Shaping a minibinder against an Asticcacaulis lipoprotein

A glycine lay within one of the target's helices, leaving a spot with no side chain among valines and aspartates. The target was a lipoprotein from Asticcacaulis, possibly a single domain of it, and the binder was an 82-residue minibinder. All structures and binding effects here were computed, and would need experiments to confirm them.

Target sequence: MRYALFALTLIAVPLSACATTPAPVNAIAKEQPYAGIIKQAGKLKTRSDTYAKTPSLTLLTNEKFQAFTAEVGSLSEQNLKAHLDMKARGTDNDLKCVLKGVSIDLKLKHDALIAAKTDAELQHTLNELSALLSDNIDVITTPATVQSGMDCVLEFGVSGT

Starting binder sequence: QYSREEYREKFLELFKKYDKDGSGFLTEDELESALEEFVQAFGLPADAKVKARLLAFQVADKYKAEEVFDLLLANGIVPPSQ

Computed backbone of the complex, before any changes:
């Protein structure tokens, strides 16, 4: 009896689960518009981190920084388009809602960058933007460990559907 | 894994911490801070973090602590208990 239990110890389990499988990556991450968002978010995160090292309100009149803020606004629009694409696919209600959430947050960070009144406010916003850009990548690439099973309740509180 | 009670107790603690005037309501900035600390305390994933920021924007100054916690559950920010 106990020898049969010992013979059943984990042989079937560890050979399949532990061997070489990396953490799953969401297959949607390789499709458009999701792949484009991941690439753009990564690029903008690197630039945001660089600007945050030497924050100065003189950046607000610098053409390269103005182009950077315009690209943040464009990424907001790309996430809204991805929200509409996921709504049309109907395959992941939580991702659908989170993409709209990221779009709104990116717009708010865009507006806060432009409205910064001190070097410290600008740095704080750049640090928050960097974290948001990382989250934009992670919500697309990492399958949710918890699904609410609900429609996006947060759509009540924001304009548009 | 954390129980629903563990999530609830921590959230109520953080809500009280950020309620500077004791009104039972948090401003947007206060609620954002409380939810960021809550997300970090449990290592919650990026989708919960994004949902929490949206929640702060939508519900600040409108709901008491228990009502906000119920919205965390309803939006999948708090994982189901084990």
């Amino acid at each position: 009896m106990r020898y049969a239990l010992f013979a059943l110890t984990l042989i079937a389990v560890p050979l399949s689960a532990c061997a070489t499988t990396p953490a799953p990556v969401n297959a949607i991450a390789k499709e458009q518009p999701y792949a484009g968002i991941i690439k753009q978010a990564g690029k903008l995160k690197t630039r945001s981190d660089t600007y945050a090292k030497t924050p100065s309100l003189t950046l607000l009149t610098n053409e390269k920084f103005q182009a950077f803020t315009a690209e943040v606004g464009s990424l907001s629009e790309q996430n809204l388009k991805a929200h509409l694409d996921m709504k049309a696919r109907g395959t992941d209600n939580d991702l659908k809602c989170v993409l709209k959430g990221v779009s709104i947050d990116l717009k708010l960070k865009h507006d806060a960058l432009i409205a910064a009144k001190t070097d410290a406010e600008l740095q704080h916003t750049l640090n928050e933007l960097s974290a948001l850009l990382s989250d934009n990548i992670d919500v697309i690439t990492t399958p949710a460990t918890v699904q609410s099973g609900m429609d996006c309740v947060l759509e009540f509180g924001v304009s548009g559907t | 894994q954390y129980s629903r009670e563990e999530y609830r107790e921590k959230f109520l603690e953080l809500f009280k911490k950020y309620d500077k005037d004791g009104s039972g309501f948090l401003t947007e900035d206060e609620l954002e801070s409380a939810l960021e600390e809550f997300v970090q305390a449990f290592g919650l994933p990026a989708d919960a973090k994004v949902k929490a920021r949206l929640l702060a924007f939508q519900v600040a100054d409108k709901y008491k602590a228990e009502e906000v916690f119920d919205l965390l559950l309803a939006n999948g920010i708090v994982p189901p208990s084990q």

That glycine was the target's G101, covered by V50 and L54 of the binder's third helix. From the same helix, K49, K51 and R53 formed salt bridges with the target's D135, D94 and D105, respectively. Below, residues numbered above 82 are the target's, and the rest are the binder's unless noted. Each mutant was built on the working design, the best so far, and compared with it.

With K49A, Q58R, N75G and P80R in place, the binder was predicted to bind worse. K49 had paired with D135, Q58 had grazed G157, and N75 and P80 had rested on V153 and V146. The mutant had no reliable pose, and no single replacement could be blamed.

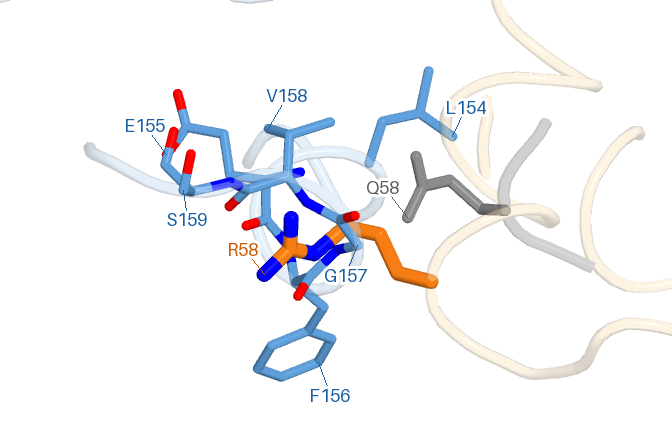
Q58R overlaid on the earlier pose near L154 and G157, with the old side chain gray, the new one orange and target residues blue. These views use one predicted model apiece and draw its polar contacts as dashes; only those that persist from model to model count as bonds in the text.

The mutant with A46K, Q58V, P79V and P80L was expected to bind less tightly than the working design. A46 had sat against D135, and both prolines against V146. Losing the rigid prolines may have loosened the tail, but the model could not place this binder.

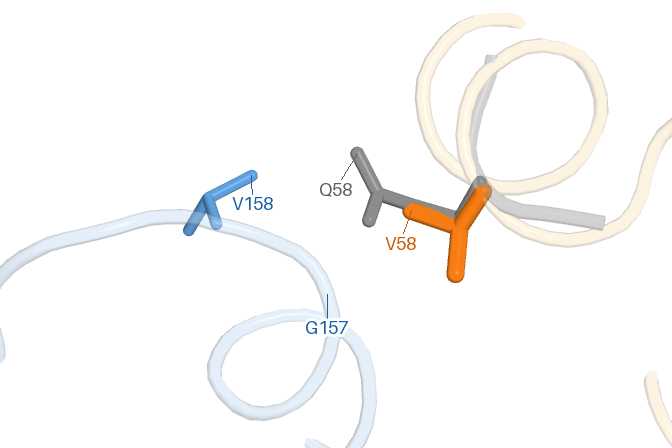
Q58V overlaid on the earlier pose beside the target's G157 and V158.

D47R, in the third helix, greatly strengthened predicted binding and was carried forward. The aspartate had only brushed the target. The arginine formed salt bridges with D92 and D94, lay against L95, V98, V139 and T142, and hydrogen-bonded to the backbone of V139 and T142. Its long stem and charged tip apparently suited this greasy, acid-edged pocket. The pose shifted, and L54 and P80 lost their contacts with L154 and V146.

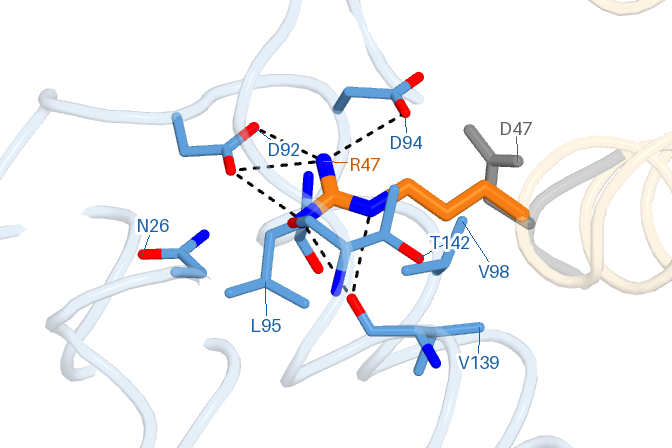
D47R among the target's D92, D94, L95, V98, V139 and T142.

R47I, R53K, Y63V and N75M together appeared to compromise modelled binding severely. No dependable pose remained. Isoleucine could not reproduce the salt bridges or side-chain hydrogen bonds of R47, a likely cause, though not one isolated here.

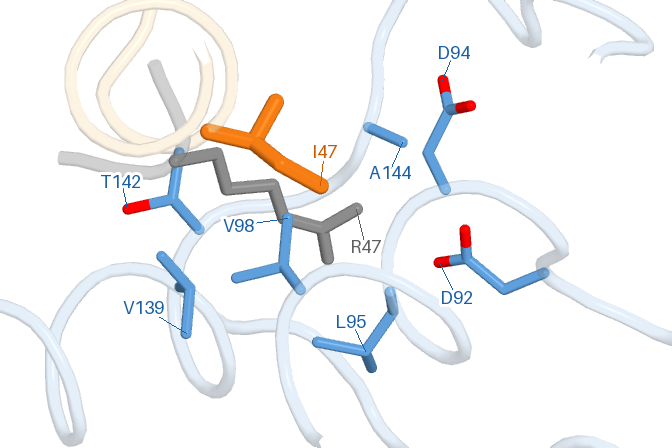
R47I near the target's D92, D94, L95 and V139.

For K49S, the computed outcome was strongly negative. The lysine had both leaned on D135 and paired with its charge. Serine, short and neutral, could presumably do neither, and the binding mode became uncertain.

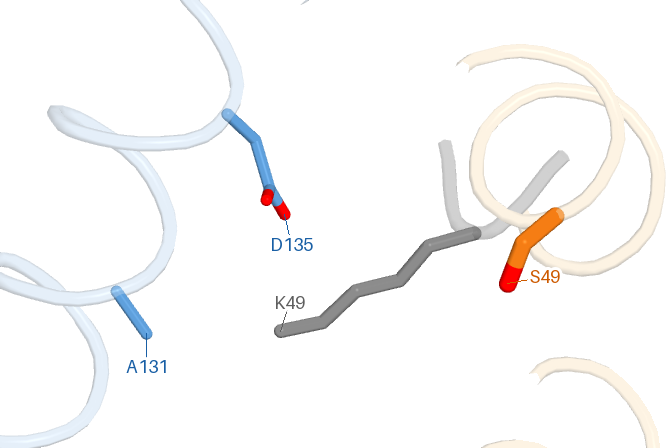
K49S near the target's A131 and D135.

With R53I in place, the binder was predicted to bind far worse. Since the pose shift, R53 had bridged D105 and D135. Without it no convincing pose emerged, suggesting that this version of the binder depended on those charge pairs.

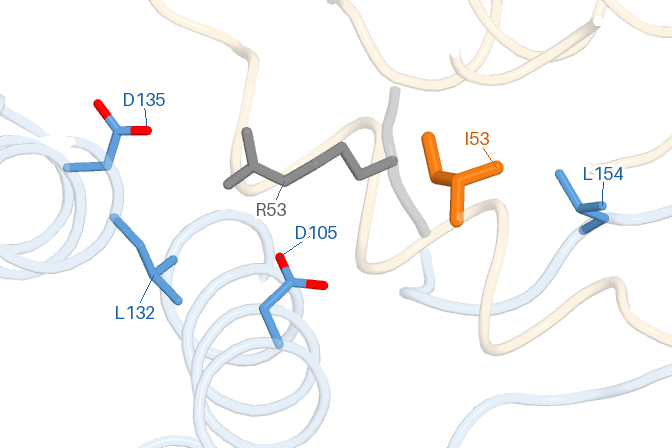
R53I overlaid on the earlier pose near the target's D105 and D135.

The combination of R47F, K51M, L55F and Y63F was expected to bind much less tightly. It removed the positive charges facing D92 and D94 and enlarged the residue touching L154. The complex could not be modelled reliably, perhaps because hydrophobic side chains left those aspartates unpaired.

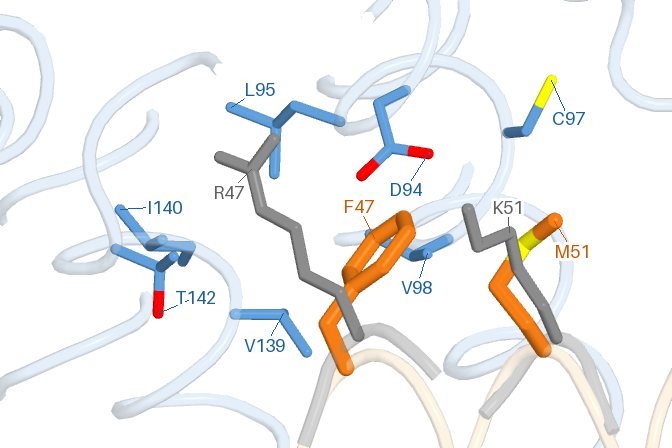
R47F and K51M overlaid on the earlier pose near the target's D94, L95 and V98.

R47Q, Q58F, L71W and N75R sharply weakened predicted binding. Besides neutralizing position 47, they put bulkier groups where Q58 and L71 had met L154 and N75 had met M150. With no settled pose, their effects could not be separated.

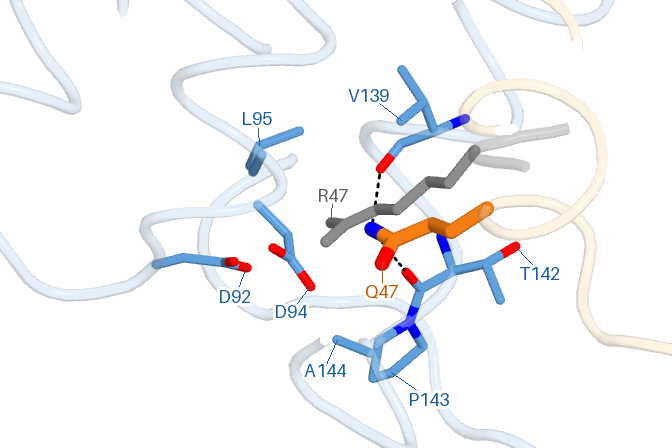
R47Q near the target's D92, D94, V139 and T142.

Q58V, E67Y, L71F and G76L appeared to damage modelled binding badly. This mutant did keep a pose. V58 reached F156, but F71 only skimmed L154, where leucine had packed, and neither Y67 nor L76 held a contact. These small changes did not explain so large a loss.

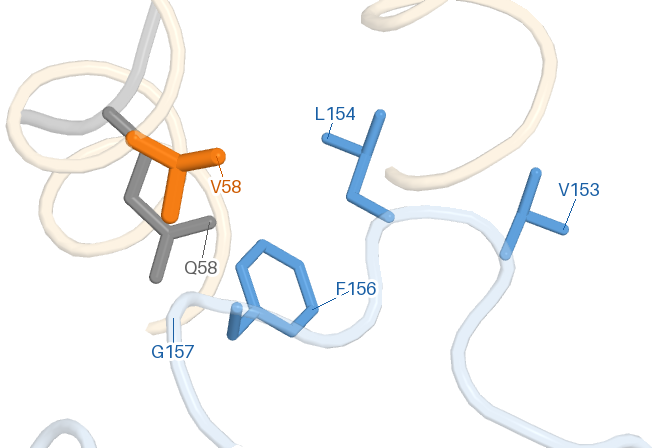
Q58V beside the target's V153, L154, F156 and G157.

For R47F, K51V, L71V and N75M, the computed outcome was heavily unfavorable. The salt bridges to D92 and D94 were again impossible, and the side chain facing L154 was shortened. The pose was unresolved, consistent with a need for positive charge near those aspartates.

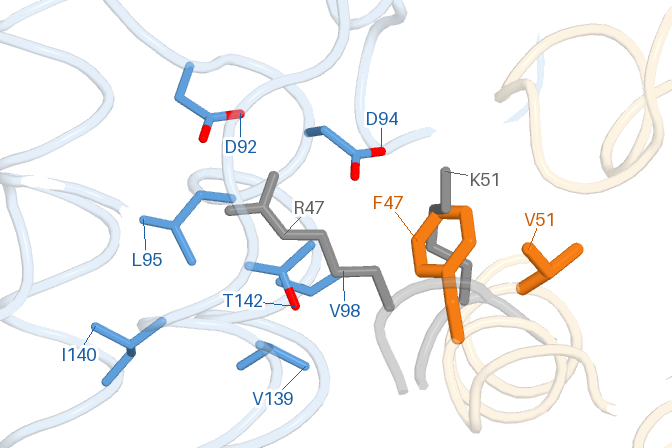
R47F and K51V overlaid on the earlier pose near the target's D92, D94 and V98.

With A74K in the fourth helix, the binder was predicted to bind worse. Alanine had just reached M150, whereas lysine found no lasting partner. So faint a contact hardly accounted for the decline.

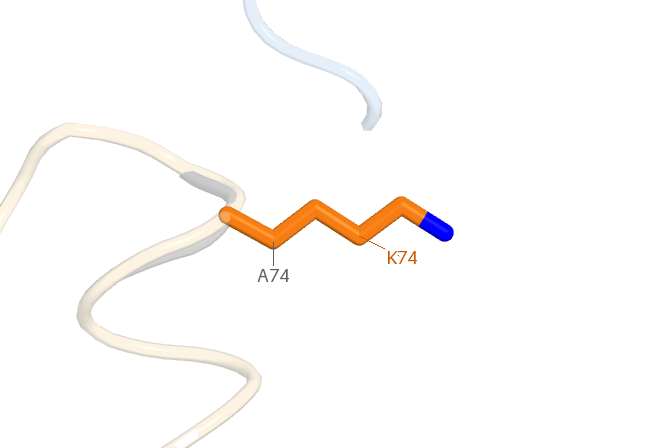
A74K with the old binder overlaid on the new pose, and no target residue close enough to draw.

The R47Q mutant was expected to bind far less tightly than the working design, and it yielded no trustworthy pose. This isolated position 47. Glutamine can donate hydrogen bonds but is shorter and uncharged, so the pocket probably needed arginine's reach, its charge or both.

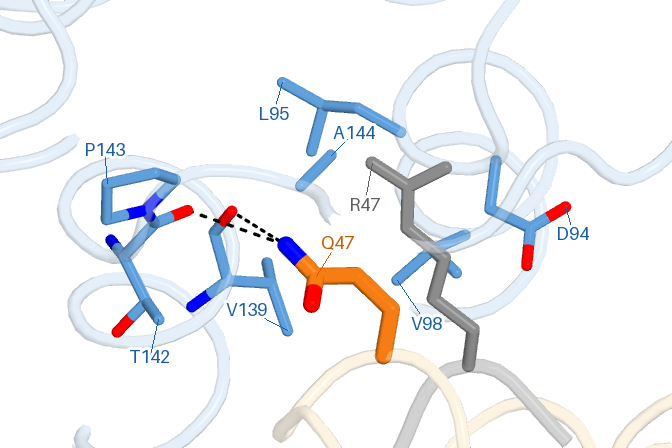
R47Q near the target's D94, L95, V139 and T142.

Y63F left predicted binding about as it was. Neither ring kept steady contact with the target from this loop, so the hydroxyl seemed dispensable. The working design retained tyrosine.

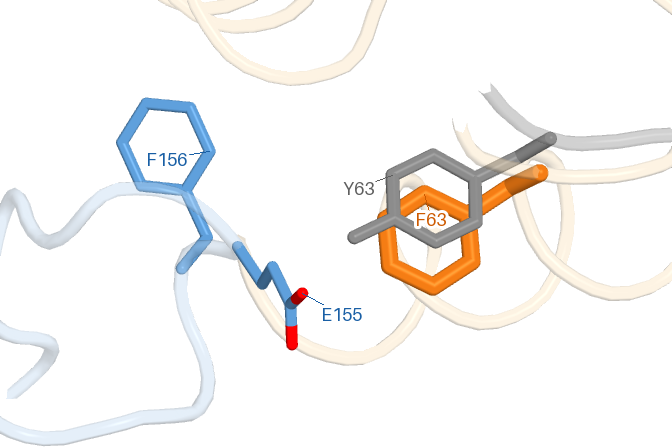
Y63F near the target's E155 and F156.

E36K, L54M, F57W and A74K together appeared to boost modelled binding, and all were carried forward. F57 had made no steady contact, but the larger tryptophan spread over I104, D105 and L108. M54 settled on G101, where leucine had only grazed nearby residues, and K74 met V153. K36, in the second helix, found no partner, and R47 lost its hydrogen bond to T142. Fuller coverage of the target helix was a plausible explanation, though credit belonged to the group, which included the previously unfavorable A74K.

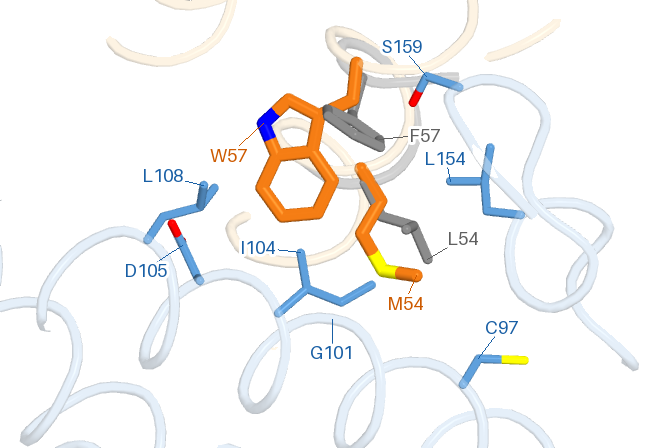
L54M and F57W facing the target's C97, G101, I104, D105 and L108.

For R53I on this new background, the computed outcome was positive, and the replacement was kept. Isoleucine gave up the salt bridges to D105 and D135 and scarcely reached D105. Elsewhere, K36 paired with E128, and R47 regained its hold on T142 while releasing D94. The same replacement had been very costly earlier. Perhaps the added packing now held the helix in place and made R53 dispensable.

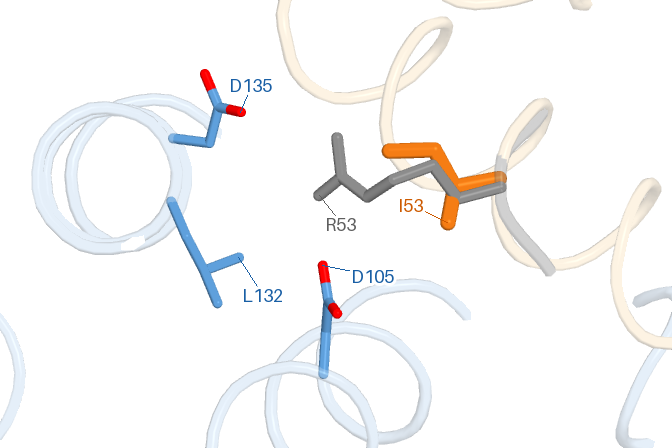
R53I near the target's D105, L132 and D135.

With K74M in place, the binder was predicted to bind about the same. Both side chains only brushed M150, while R47 recovered D94 and Q58 lost L154. Charge here seemed to matter little, and lysine stayed.

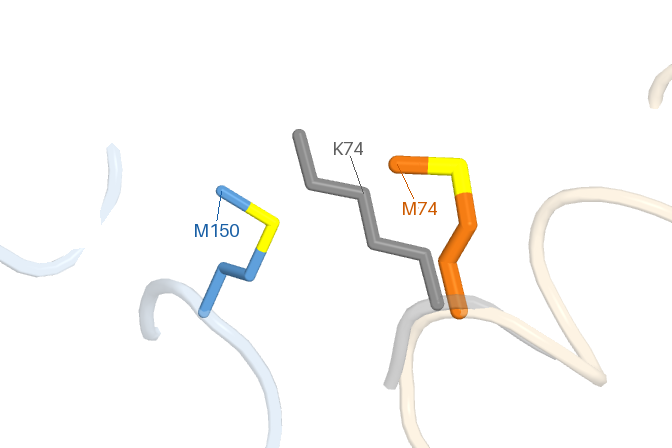
K74M beside the target's M150.

The mutant with S3T, M54L, W57R and Y63L was expected to bind less tightly. Positions 3 and 63 stayed clear of the target, and L54 missed the contact methionine had made with C97. R57 paired with D105 and still touched L108, but lost G101 and I104 and approached the like charge of K109. The new salt bridge apparently did not repay the lost packing.

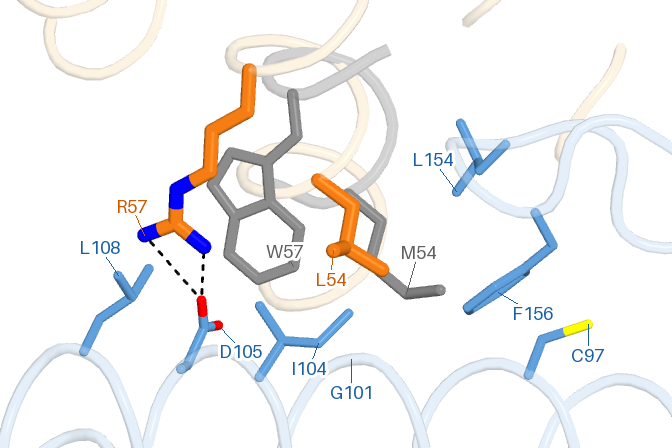
M54L and W57R near the target's C97, G101, I104, D105 and L108.

W57E weakened predicted binding. Glutamate abandoned the tryptophan's packing on G101, I104, D105 and L108 and set a negative charge beside D105. Both effects probably hurt, and fresh contacts from M54 and Q58 to F156 did not compensate.

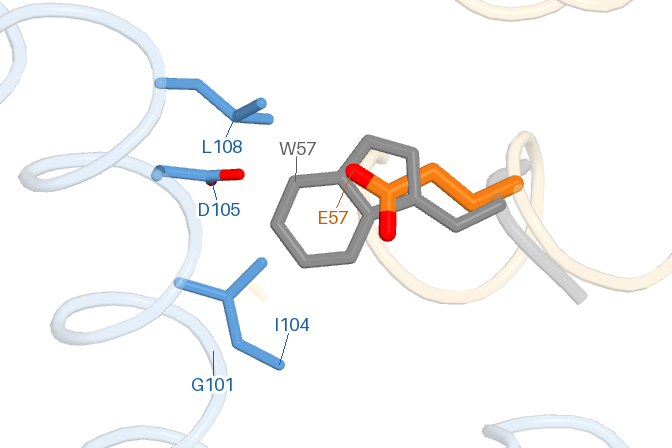
W57E facing the target's G101, I104, D105 and L108.

The best design overall carried E36K, D47R, R53I, L54M, F57W and A74K. It was predicted to bind far better than the start, with a confidently modelled interface.

Final binder sequence: QYSREEYREKFLELFKKYDKDGSGFLTEDELESALKEFVQAFGLPARAKVKAIMLAWQVADKYKAEEVFDLLLKNGIVPPSQ

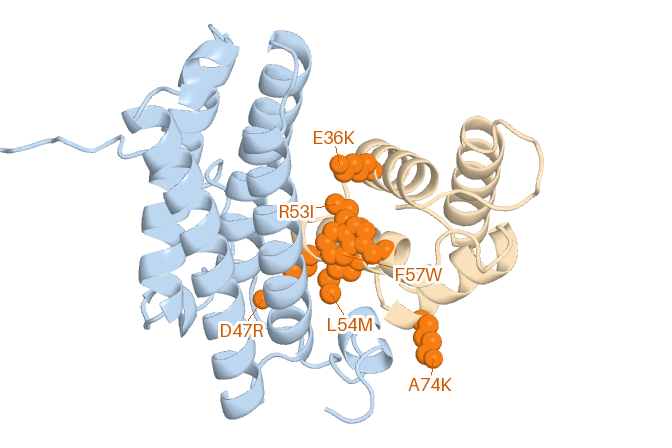
The final complex, with the target pale blue, the binder pale orange and side chains that differ from the start as orange spheres.

For this target, the predictions favored a helix combining positive charges with broad nonpolar packing. The clearest preferences were arginine at binder position 47, reaching D92 and the backbone of V139 and T142, and lysine at 49, paired with D135. K51 and K36 also met acids, D94 and E128, but neither was tested alone. Around G101, the models favored V50, methionine at 54 and a large aromatic at 57, with L55, Q58 and N75 resting on V153 nearby.

The predictions argued against neutral residues at 47, a short one at 49, an acid at 57 and probably added bulk at 71. Position 53 favored isoleucine over arginine only after the surrounding interface had changed, so a replacement was best judged in the design that would carry it.